The target is a bacterial Activator of Hsp90 ATPase homologue 1/2-like C-terminal domain-containing protein.

Target sequence: MSTTADREVVLSRIIDAPRELVFEAFTEVRHLSRWWGPEGFTTTTRSFEFRVGGVWDFVLHGPDGTDYPEWITWTEIVPPERIAMLHGESRDDPNAFESVLTFEPAGAATRIEMHTVFPTRELRDEAIEKYHAIEAGEQTLGNLAAYLTELVRQGAEG

Starting minibinder sequence: SEGDLDFRFLVLIAYLERSARRNGGRPNRAIPFTEEARRRLERFLERFRRYWRERYGVPYRAFRAETVVALYERVGPRAKRALLAFLEAADEAQ

Every structure and effect on binding described here is computed rather than measured.

## Candidate 1: Y15F

Y15, on the binder's first helix, rests against target A156. Does Y15F gain or lose affinity relative to the template, the best design so far?

Neither: predicted affinity is about the same, and the starting design remains the template. F15 touches target A156 and V152, which suggests that the ring suffices without its hydroxyl.

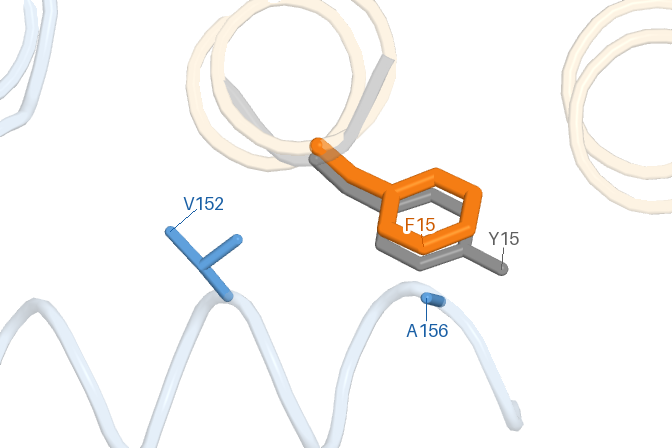
Y15F, with the old side chain in gray, the new one in orange, and target V152 and A156 in blue. Only one of the repeated predictions is pictured each time, with dashes for its possible hydrogen bonds; some don't hold up in repeat predictions, and the text doesn't count them.

## Candidate 2: V11F

Binder V11, also on the first helix, nestles against target L21, L151 and V152. Could V11F strengthen binding?

No, predicted binding falls sharply. The model cannot place this candidate reliably, so its contacts are unknown. A rigid aromatic ring may be too bulky for the site.

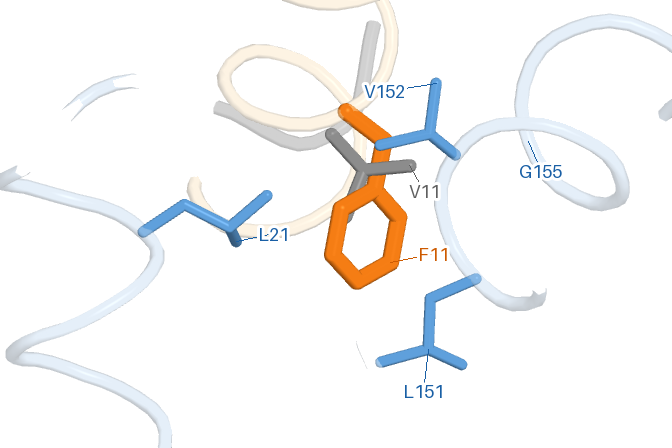
V11F beside target L21, L151, V152 and G155.

## Candidate 3: A14L

One helical turn along, binder A14 touches target V152. Is binding diminished by A14L?

No, it is predicted to hold level, and the template stays. Leucine reaches target D16, A17, P18 and L21 as well as V152, but binder R18 loses its packing against D16 and V152, and binder W52 leaves target E24. The gains and losses may cancel.

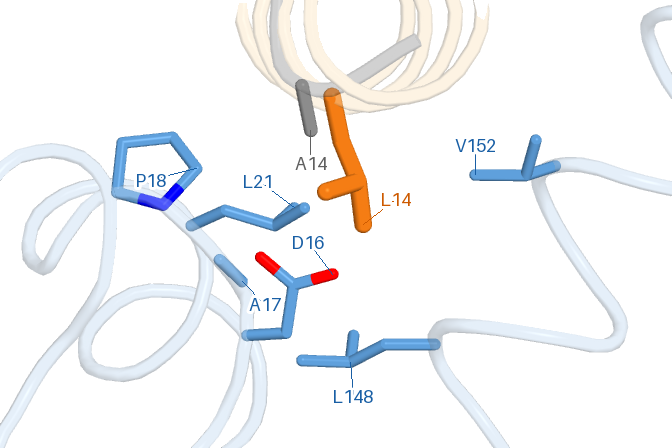
A14L among target D16, A17, P18, L21, L148 and V152.

## Candidate 4: D4E

Near the start of the first helix, binder D4 forms a salt bridge with target R30. How does D4E compare with the template?

It probably matches the template and is not adopted. Glutamate keeps the negative charge but only grazes R30, so the exact geometry of this bridge seems to matter little.

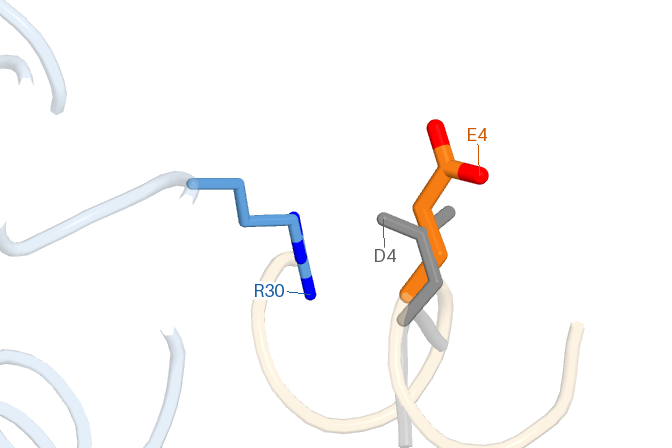
D4E next to target R30.

## Candidate 5: L10A

Binder L10, on the first helix, lies against target E20 and L21. Does L10A gain or lose affinity?

It loses a great deal of predicted affinity. Alanine reaches only L21. Binder A62 picks up target E20, but binder W52 loses it, and binder V11 parts from target L151 and V152. Leucine's bulk probably helps seat the neighboring side chains too.

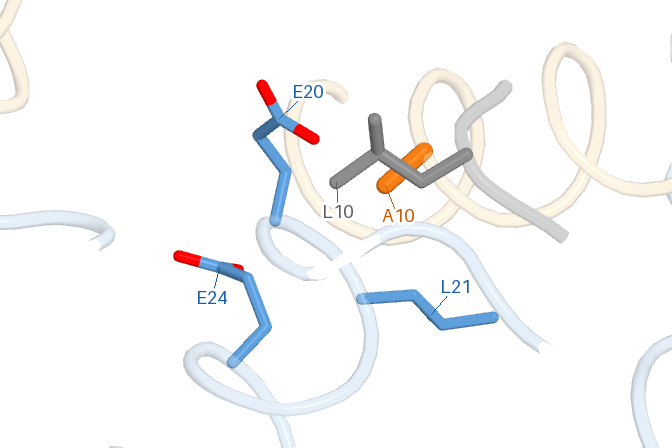
L10A with target E20, L21 and E24.

## Candidate 6: F7S

The ring of binder F7, on the first helix, meets target L21, E24, H31 and L151. Could F7S boost binding?

No, it likely weakens binding severely. Serine hydrogen-bonds to target E24, which binder L10 now also touches, but the ring's packing is gone. So are the polar links from binder D4, R55 and Y56 to target R30, T27 and E24, respectively. A small polar group apparently cannot replace a broad hydrophobic anchor.

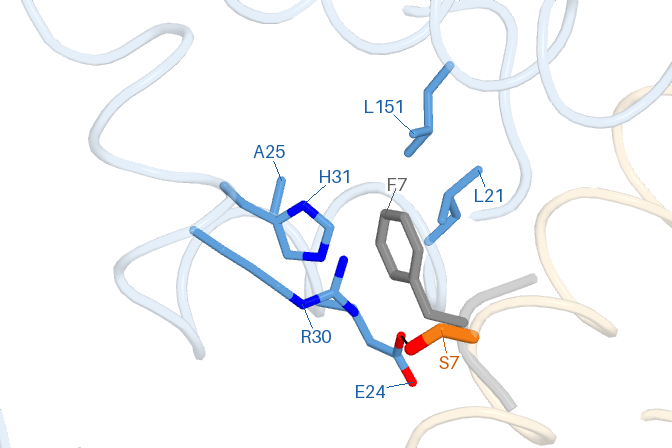
F7S amid target L21, E24, A25, R30, H31 and L151.

## Candidate 7: V11R

Binder V11 faces the nonpolar patch formed by target L21, L151 and V152. Is binding diminished by V11R?

Yes, the predicted loss is large. Arginine still touches L21 and L151 and hydrogen-bonds to the L151 backbone, but loses V152, while binder W52 loses target E24. Like phenylalanine, it may be too big, and placing its charge on this patch is probably costly.

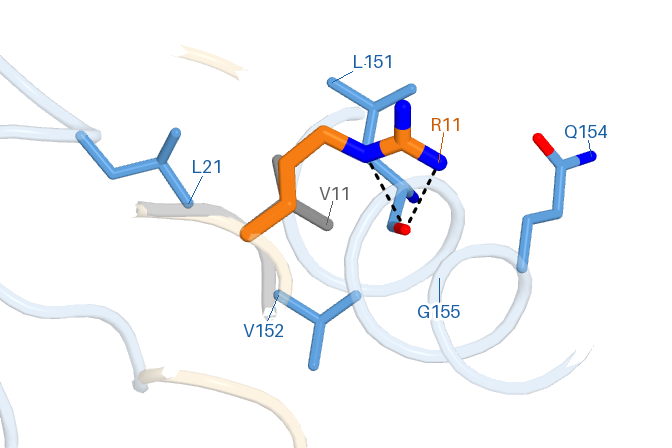
V11R near target L21, L151, V152, Q154 and G155.

## Candidate 8: A14R

Binder A14 presents just a methyl group to target V152. How does A14R fare against the template?

It is predicted to do far worse. No dependable bound structure emerges, so contacts cannot explain why. Since leucine is tolerated, arginine's charge or greater length is a likelier cause than simply outgrowing alanine.

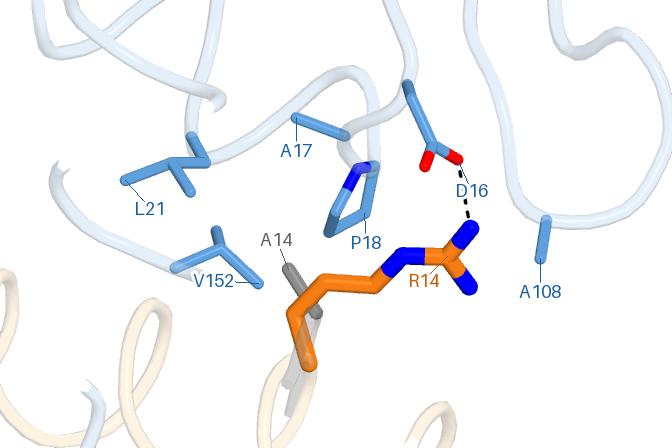
A14R with target D16, A17, P18, L21, A108 and V152.

## Candidate 9: Y51R

Y51, on the binder's second helix, only brushes target E24. Does Y51R gain or lose affinity?

It gains predicted affinity and becomes the template. R51 has no lasting contact with the target. Binder L10 gains target E24, while binder W52 loses E20 and E24, and binder R55 loses its hydrogen bond to the target T27 backbone. These shifts do not explain the gain, though longer-range attraction to the target's glutamates might.

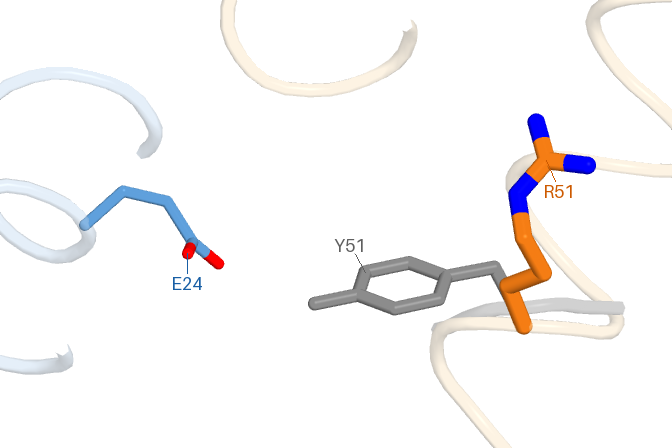
Y51R beside target E24.

## Candidate 10: E73Q

E73, on the binder's third helix, makes no persistent contact with the target. Could E73Q improve binding?

No, binding likely stays level, and the template keeps Y51R alone. Glutamine does not engage the target either, so this charge seems to matter little.

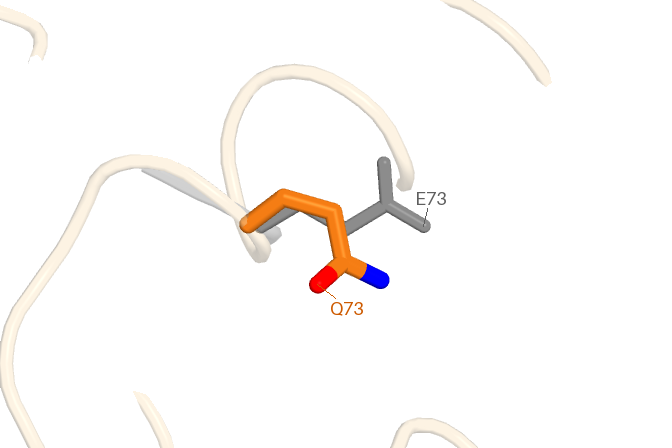
E73Q, with no target residue near enough to draw.

## Candidate 11: D6V

Binder D6 sits on the first helix without a stable partner on the target. Is binding diminished by D6V?

Yes, modelled binding is weaker. Valine finds no partner either, while binder L10 loses target E24 and binder Y15 loses target V152. The effect may be indirect: valine is a poor helix former and could alter how this helix sits.

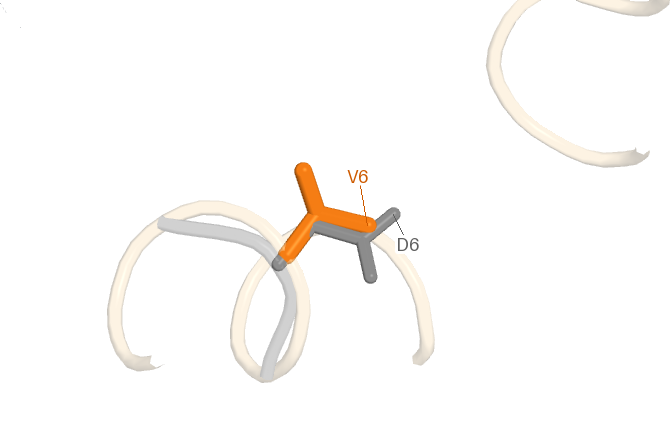
D6V, with no target residue within drawing range.

## Candidate 12: R18E

On the first helix, binder R18 forms a salt bridge with target D16, hydrogen-bonds to that residue's backbone and to target T149, and leans on D16 and V152. How does R18E measure up to the template?

It probably underperforms. Glutamate retains only a glancing contact with V152. Reversing the charge removes the polar network and likely repels D16.

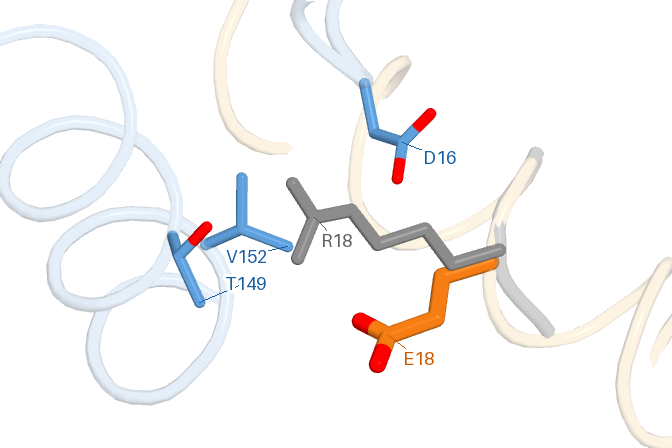
R18E with target D16, T149 and V152.

## Candidate 13: Y60I

Y60, in a binder loop, hydrogen-bonds to target E20 and lies against both E20 and P80. Does Y60I gain or lose affinity?

Predicted affinity rises, and Y60I joins Y51R in the template. Isoleucine keeps only the packing against E20, so the contacts do not account for the improvement. Perhaps a smaller side chain lets the loop settle more comfortably.

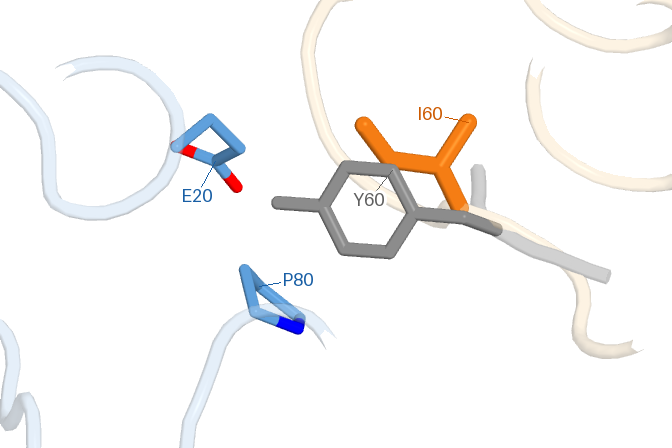
Y60I alongside target E20 and P80.

## Candidate 14: V11I

In this template, binder V11 still contacts target L21, L151 and V152. Could V11I tighten binding?

No, binding is expected to stay about the same, so valine remains. Isoleucine touches the same residues. Together with V11F and V11R, this suggests a site suited to compact, branched, nonpolar side chains.

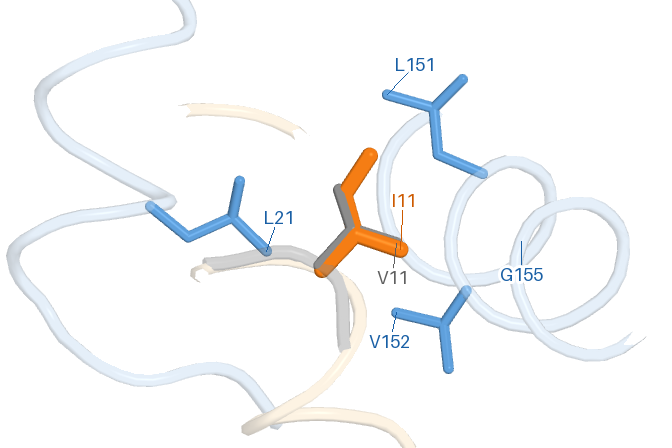
V11I beside target L21, L151, V152 and G155.

## Candidate 15: F63H

Binder F63, a loop residue, rests on target E20. Is binding diminished by F63H?

Yes, computed binding weakens. Histidine touches target P18 and exchanges packing against E20 for a hydrogen bond. That bond may not repay the cost of drawing polar groups away from water.

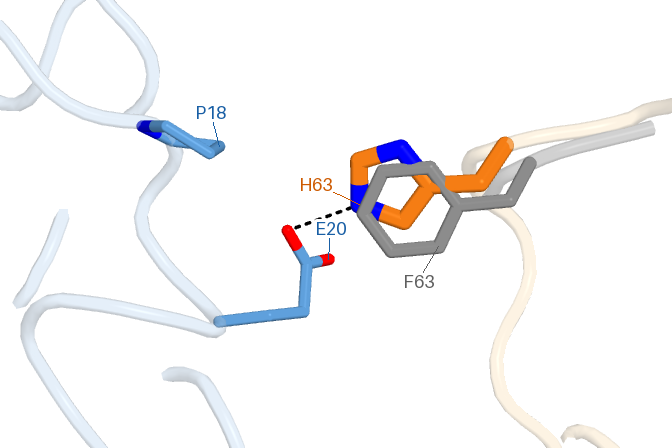
F63H near target P18 and E20.

## The final design and its lessons

The best design carries Y51R and Y60I and is predicted to bind far better than the starting minibinder.

Final sequence: SEGDLDFRFLVLIAYLERSARRNGGRPNRAIPFTEEARRRLERFLERFRRRWRERYGVPIRAFRAETVVALYERVGPRAKRALLAFLEAADEAQ

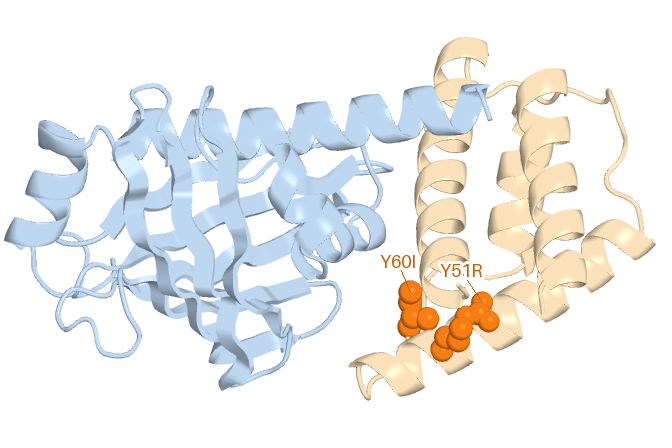
The final complex, with the target in pale blue, the binder in pale orange, and the Y51R and Y60I side chains as orange spheres.

The predictions favor a hydrophobic face on the binder's first helix, set against target L21, L151 and V152. That means a large ring at binder position 7, leucine's bulk at 10, and valine or isoleucine at 11. Position 14 accepts alanine or leucine, and 15 accepts tyrosine or phenylalanine.

Around this core, they favor arginine at binder position 18, facing target D16, while either acidic residue serves at 4. Near target E20 and E24, they prefer arginine to tyrosine at binder position 51, isoleucine to tyrosine at 60, and phenylalanine to histidine at 63. Binder W52 and Y56 cover the area around target P79, though no replacement tests them.

The predictions argue against shrinking binder positions 7 or 10, placing a ring at 11 or arginine at 11 or 14, reversing the charge at 18, and putting valine at 6. An added contact or hydrogen bond is not, by itself, a sign of better predicted binding.